# Designing a minibinder against a Verrucomicrobiota S9 peptidase

The target is a peptidase S9 prolyl oligopeptidase catalytic domain-containing protein from a Verrucomicrobiota bacterium.

Target sequence: MADLGTAGVADPKRIAAMGGSMGGFATLRALEMRPDLFACGVDEFGPADEAVSFRSSPSYWSNILARWRRRAGDADHDPEWNRKISPLYHVDAVRAPLLIGQGKNDPRVTLANADAMVAALHKAKRELTYVVYPDEGHGFARPENQFDFYGRVEEFLAKHLGGRAELWKKVAGSSAELK

Starting minibinder: MTARELADREFEEAKRKAREVGPDDSAFVYFFALAVADEIAEEYGLDFREILLEHAEEGYNPDSGFRLVARRQ

Modelled complex:
């Protein structure tokens, strides 16, 4: 509605953040930490509660990155720290629209995790598109679901960054459920 | 070296290192580079948005962990 007249014209000063898994976590945090800089974000099955994420933490770090690690601590056993760093507890800071994609059977970043984040965003009245794939786990493996999500991302980016947008249609055989 | 060149190098080095590690680790490396470049921009009065735009990609890349995207004409 408010995007009339801009859908076909790219705005090179608008920036989106996007990523999957830990990249989805980083996307959510970026929009929370710098709501003034991002026009939109795309979160693919990103953890919203960091306690689970630190059990699979990175195997490398520079000394600068090691400082972040020490400050993050053991989120599994420090609930106050977990709330400080986890996207789920800072949704009020989000201003930009989000597109979230999630596999229903994801054993690493569970559906319950994404549902909690979505519920918090809805309660805060943030603009959100939430797509669930009932036959996917961690990552979208079926080509039909990959093409479905890719098309939704391209349409979403055109809406919020400008530029050309192909008319998106649901991909035949995709299990996508727009929530 | 100018402050802007220093900020740009932080991004380029982070992108290079991120390609050497797995997706989860690359997301942290790149996000940390954002934080460092933000501090440089604030300290030296640079336009952080313009720095981000220099390092943004134009489209979706499923092989990347975390990335910035901007559309160019």
């Amino acid at each position: 509605m408010a995007d009339l007249g801009t859908a076909g014209v790219a705005d090179p000063k608008r920036i989106a953040a996007m990523g999957g898994s830990m990249g989805g976590f980083a996307t959510l945090r970026a929009l929370e930490m710098r709501p003034d800089l991002f026009a939109c974000g795309v979160d693919e099955f990103g953890p919203a509660d960091e306690a689970v994420s630190f059990r699979s933490s990175p195997s490398y770090w520079s000394n600068i990155l090691a400082r972040w690690r020490r400050r993050a601590g053991d989120a599994d056993h420090d609930p106050e720290w977990n709330r400080k760093i986890s996207p789920l507890y800072h949704v009020d800071a989000v201003r930009a629209p989000l597109l979230i994609g999630q596999g229903k059977n994801d054993p690493r970043v569970t559906l319950a995790n994404a549902d909690a984040m979505v519920a918090a965003l809805h309660k805060a009245k943030r603009e959100l598109t939430y797509v669930v794939y009932p036959d996917e786990g961690h990552g979208f493996a079926r080509p039909e679901n990959q093409f479905d999500f890719y098309g939704r991302v391209e349409e979403f980016l055109a809406k919020h960054l400008g530029g050309r947008a192909e008319l998106w249609k649901k991909v035949a055989g995709s299990s996508a459920e727009l929530k | 070296m100018t402050a802007r060149e220093l900020a740009d190098r932080e991004f380029e080095e982070a992108k290079r290192k991120a390609r050497e590690v797995g997706p989860d680790d690359s997301a942290f490396v790149y996000f940390f580079a954002l934080a460092v470049a933000d501090e440089i921009a604030e300290e030296y009065g640079l336009d952080f948005r313009e720095i981000l735009l220099e390092h943004a990609e134009e489209g979706y890349n499923p092989d990347s962990g975390f990335r910035l995207v901007a559309r160019r004409q």

All structures and outcomes here come from computation, and none was measured experimentally.

## 1. D38→E + L53→E

Each mutant is compared with the reference, the best design so far, initially the starting binder. Binder D38, in helix 2, forms a salt bridge with target R34, while L53, in helix 3, packs against target K13 and I15.

Predicted binding is reduced. No reliable pose emerges, and this pair alone cannot show which mutation is responsible.

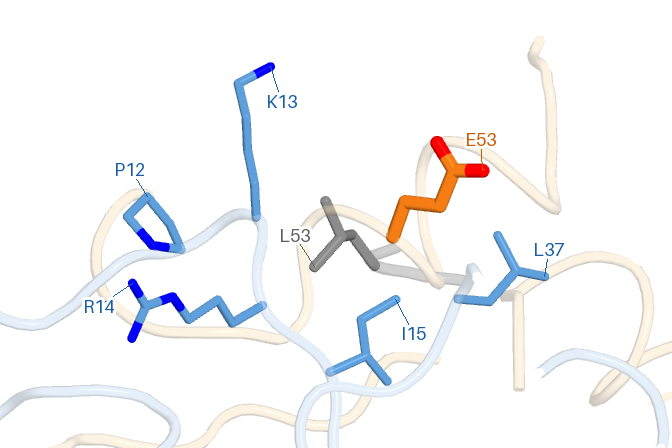
L53→E, overlaid on the reference pose near target K13, I15 and L37, with the old side chain gray, the new one orange and target residues blue. Throughout, dashed lines are the polar contacts of just the one model drawn; the text counts only contacts that most of the models share.

## 2. L53→E

Now only the binder leucine touching target K13 and I15 changes.

Predicted affinity falls, again without a dependable pose, so L53→E is harmful by itself. Glutamate might pair with the lysine, but probably cannot replace leucine's nonpolar contact with I15.

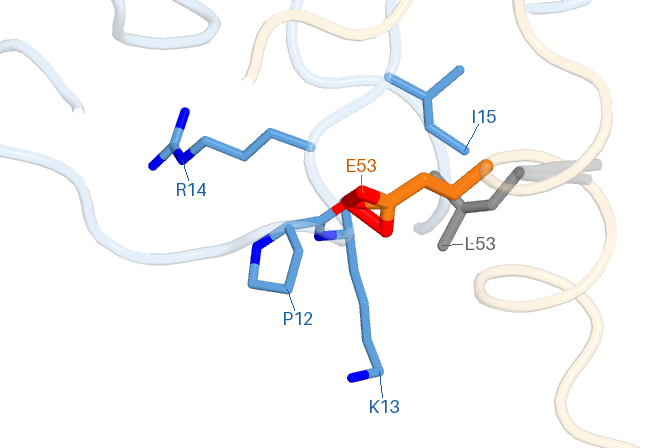
L53→E beside target P12, K13, R14 and I15.

## 3. R67→N

R67, on the binder's strand, makes a backbone hydrogen bond with target M18 and also packs against it.

Predicted binding is much stronger, and this mutant becomes the reference. N67 keeps the hydrogen bond but gives up the packing. Binder L52 gains target L37, while binder Y60 loses target E44. These contacts do not readily explain the gain; perhaps a short, neutral side chain lets the strands pair more comfortably.

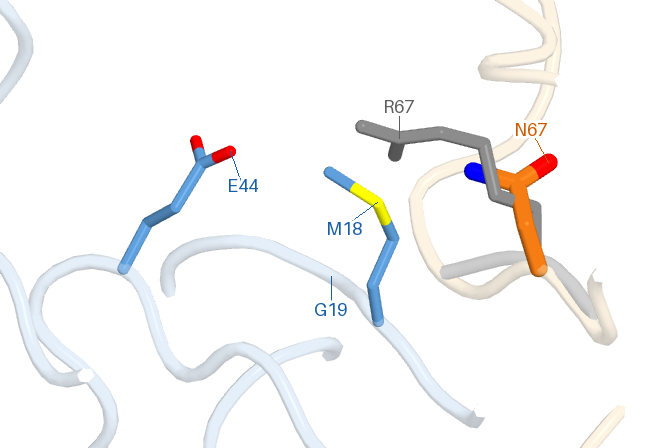
R67→N with target M18, G19 and E44.

## 4. L68→F

The next residue on the binder's strand, L68, rests against target F38.

Predicted binding is essentially unchanged, so leucine stays. The new phenylalanine also touches F38, with minor contact changes elsewhere. The site appears to accept either hydrophobic side chain without rewarding the larger one.

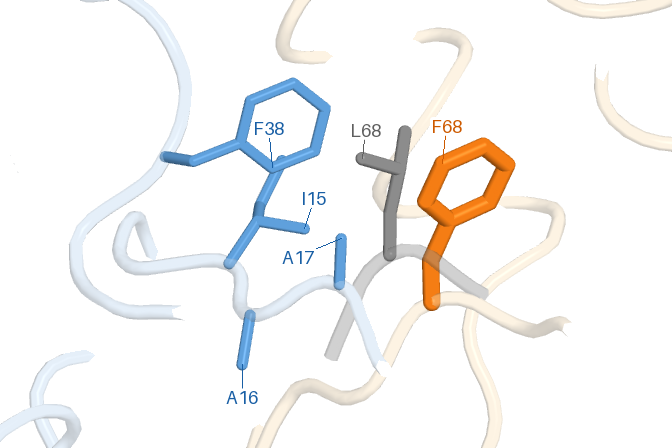
L68→F among target I15, A16, A17 and F38.

## 5. L52→F + G65→L

Binder L52, in helix 3, contacts target I15, L37 and F38. G65, in the loop before the binder's strand, makes a backbone hydrogen bond with target G20.

Predicted affinity falls sharply, and the binder's placement becomes uncertain. Both mutations add bulk close to the target, so either could cause crowding.

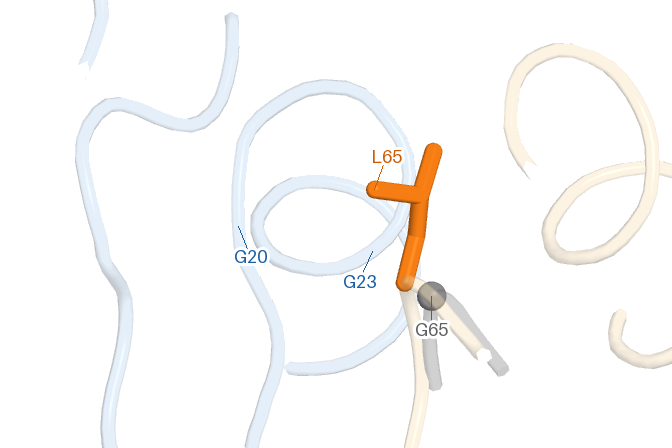
G65→L near target G20 and G23.

## 6. F31→N

From helix 2, binder F31 lies against A26, R29, A30 and M33 of a target helix.

The mutant has weaker predicted binding. N31 leaves that helix and touches target W68 instead. A small polar amide probably cannot cover the largely nonpolar surface that the ring occupied.

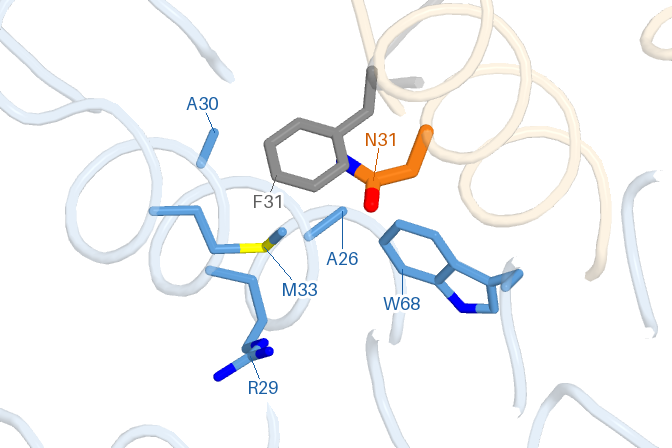
F31→N with target A26, R29, A30, M33 and W68.

## 7. F48→Y + V69→D

Binder F48, in helix 3, touches target L37. V69, on the binder's strand, forms a backbone hydrogen bond with target A16 and packs against target L161.

Predicted binding is greatly reduced, with no trustworthy pose. Aspartate is a poor strand former and brings charge to a nonpolar site, which makes it a plausible cause, though the tyrosine may contribute.

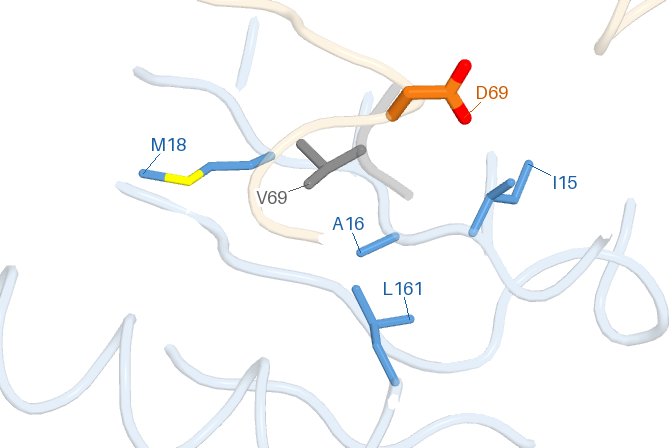
V69→D near target I15, A16, M18 and L161.

## 8. L52→F

Here the binder leucine nestled against target I15, L37 and F38 is replaced while G65 is left intact.

Predicted affinity drops steeply, and the model settles on no convincing pose. Phenylalanine is also hydrophobic, so the likely problem is shape: the rigid ring may not fit. This mutation suffices to account for mutant 5, leaving the effect of G65→L unknown.

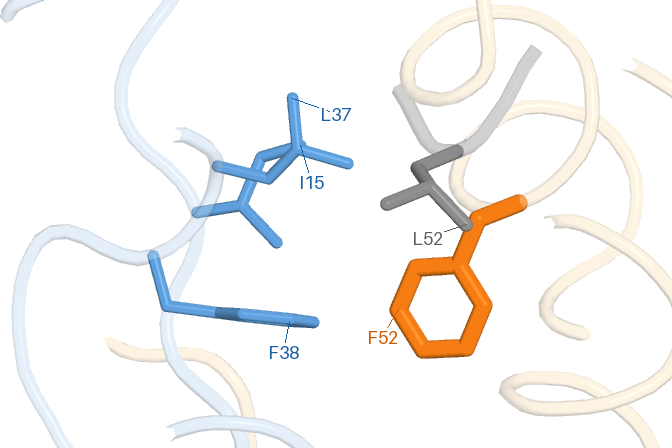
L52→F, overlaid on the reference pose, against target I15, L37 and F38.

## 9. S64→Y + V69→I

Binder S64 is a loop residue without a persistent target contact. V69 pairs its backbone with target A16 and touches target L161.

Predicted affinity rises, and both mutations enter the reference. I69 keeps the backbone bond and now packs against target M18 and L157, whereas Y64 still makes no lasting contact. Binder F31 also gains target W68, and binder F32 gains target R71. Isoleucine's extra carbon may fill the site better, but neither mutation is tested alone.

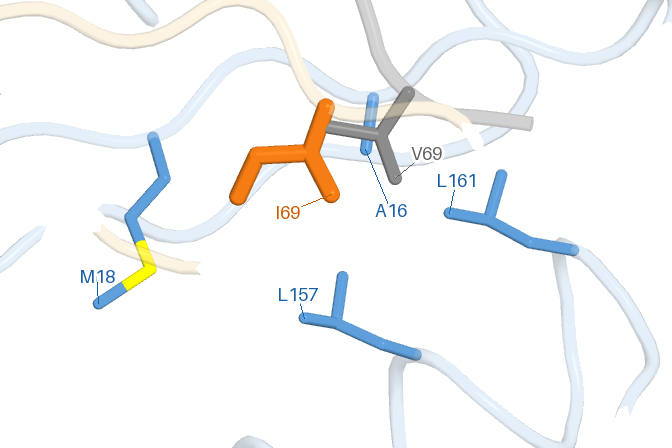
V69→I with target A16, M18, L157 and L161.

## 10. N67→R

Binder N67 contacts target M18 through a backbone hydrogen bond, and this mutation restores the original arginine.

Predicted binding is far weaker. R67 keeps the bond and packs on M18 again, while the new contacts of binder F31 and F32 disappear. Asparagine is thus preferred in two backgrounds, suggesting that arginine's length or charge costs more than its packing returns.

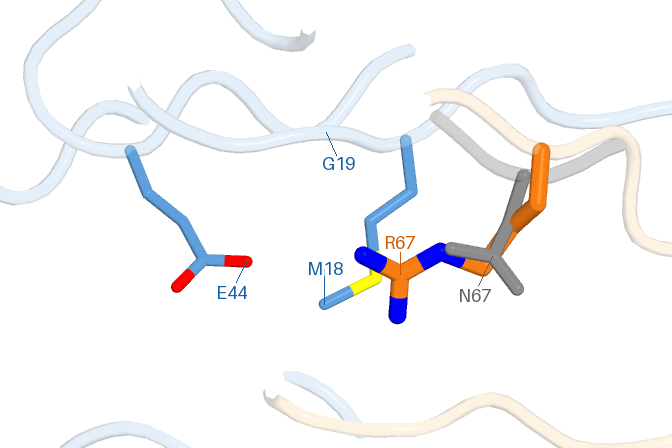
N67→R beside target M18, G19 and E44.

## 11. R49→W

Binder R49, in helix 3, hydrogen-bonds to the backbone of target K13, D36 and L37, and packs against L37.

A large fall in predicted affinity follows. W49 touches target A30, M33, R34, L37 and F38, but the hydrogen bonds vanish and the binder shifts. Binder D24 also loses its bond to target S21. Arginine can donate to several backbone carbonyls at once, an anchor that tryptophan's bulk apparently cannot replace.

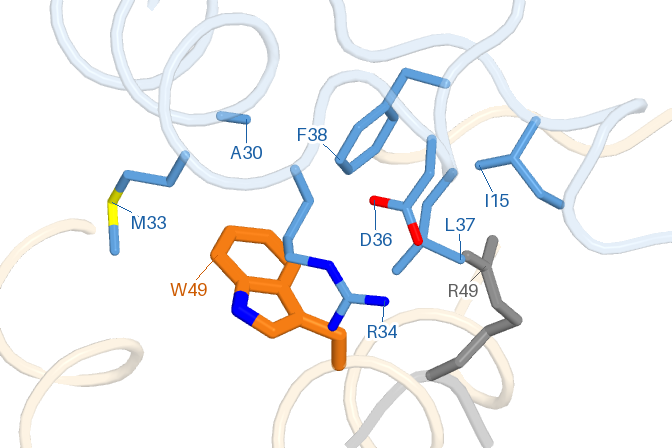
R49→W with target A30, M33, R34, D36, L37 and F38.

## 12. F28→Q + F48→Q

In helix 2, binder F28 packs against target M22, I64 and W68. Binder F48 leans on target L37.

Predicted binding is much reduced. Q28 retains only W68, and Q48 merely grazes target R34 and L37. Binder F31 and F32 lose target W68 too. Replacing rings with polar amides probably weakens the hydrophobic packing, although the two effects cannot be separated.

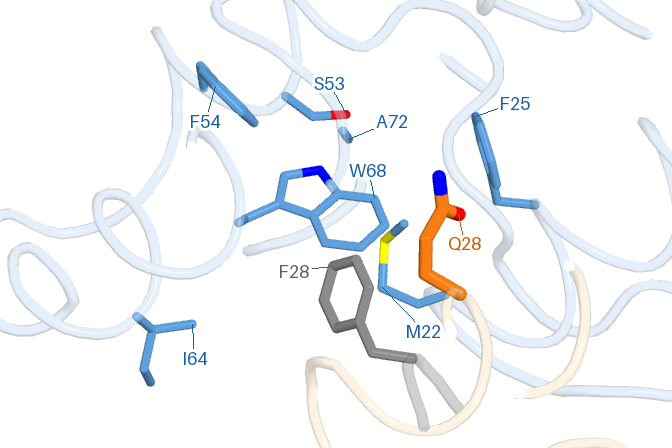
F28→Q near target M22, I64 and W68.

## 13. I69→K

Binder I69 bonds to the backbone of target A16 and sits against target M18 and L157.

With lysine, predicted affinity plunges and no reliable pose remains. Together with mutant 7, this suggests that the site suits a branched hydrocarbon and tolerates charge poorly.

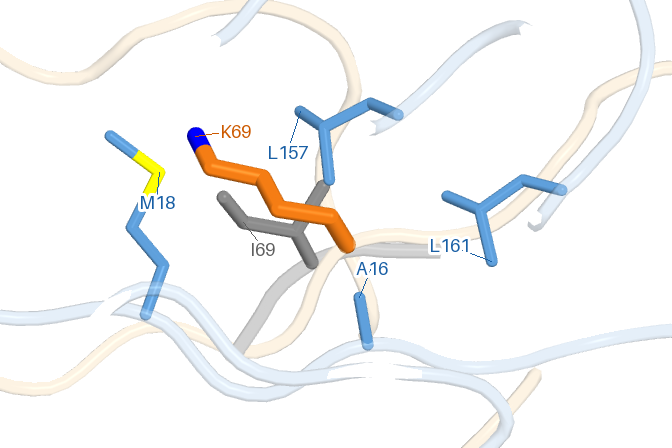
I69→K among target A16, M18, L157 and L161.

## 14. D25→E

Binder D25, in helix 2, hydrogen-bonds to target W61 and packs against it.

Predicted binding is improved, making this the new reference. E25 loses the hydrogen bond but packs against both target Y60 and W61. The extra methylene may give better reach across these rings, and glutamate also suits a helix better than aspartate does.

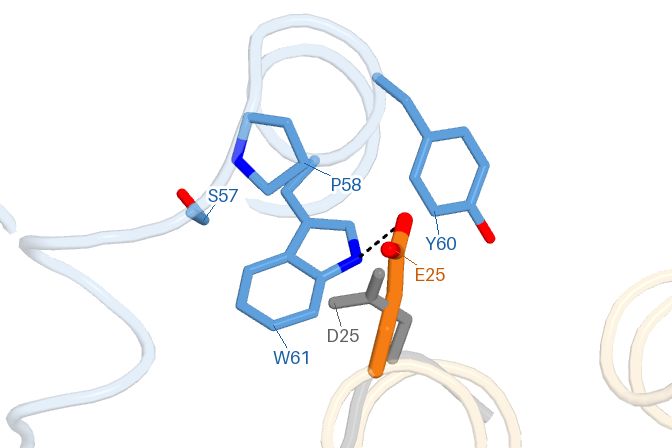
D25→E beside target S57, P58, Y60 and W61.

## 15. F66→S

F66, on the binder's strand, packs against target A17, A26 and T27.

The result is much weaker predicted binding, so phenylalanine stays. S66 only brushes target M18, G19, G23 and A26, and binder D24 loses its hydrogen bonds to target S21 and M22. The small target residues probably form a hollow that the ring fills and serine leaves empty.

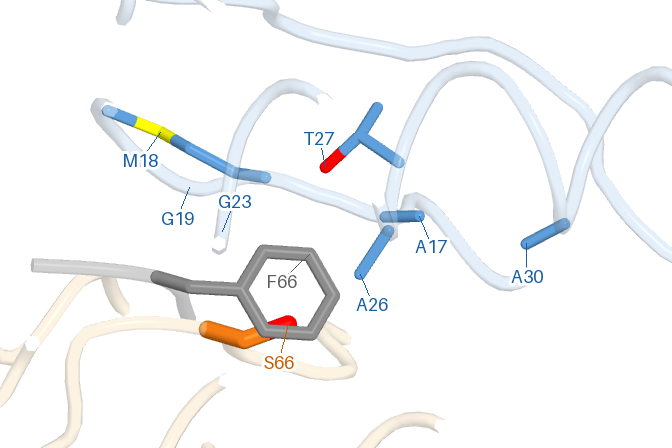
F66→S with target A17, M18, G19, G23, A26 and T27.

## The best design

Mutant 14 is the best overall, carrying D25→E + S64→Y + R67→N + V69→I. It has a confidently modelled interface and much stronger predicted binding than the starting design.

Final minibinder: MTARELADREFEEAKRKAREVGPDESAFVYFFALAVADEIAEEYGLDFREILLEHAEEGYNPDYGFNLIARRQ

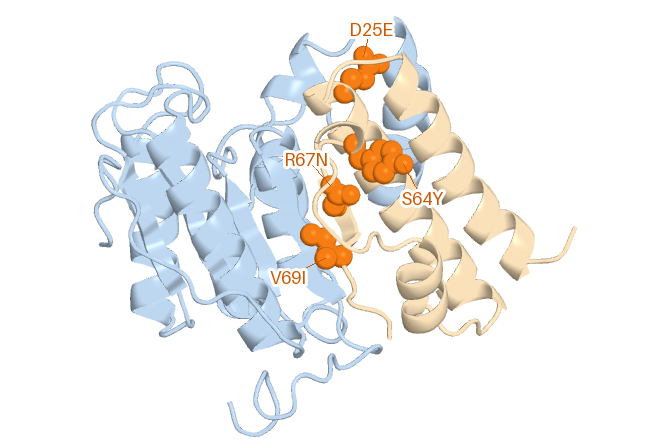
The final complex, with the target pale blue, the binder pale orange and side chains that differ from the start shown as orange spheres.

## What this target wants

The predictions favor a binder strand paired with the backbone of target A16 and M18. Along it, they favor phenylalanine at 66, asparagine over arginine at 67, leucine or phenylalanine at 68, and a branched hydrophobic residue at 69, where the best design has isoleucine alongside Y64.

On binder helix 2, they favor E25 against target Y60 and W61, and F31 against target A26, R29 and M33. On helix 3, they favor R49 for its bonds to the target backbone, and leucines at 52 and 53 against target I15. Binder F28 and F48 appear worth keeping, though neither is tested alone.

The changes to avoid, by these predictions, are charge at binder positions 53 and 69, small polar residues at 31 and 66, and aromatic bulk at 49 and 52.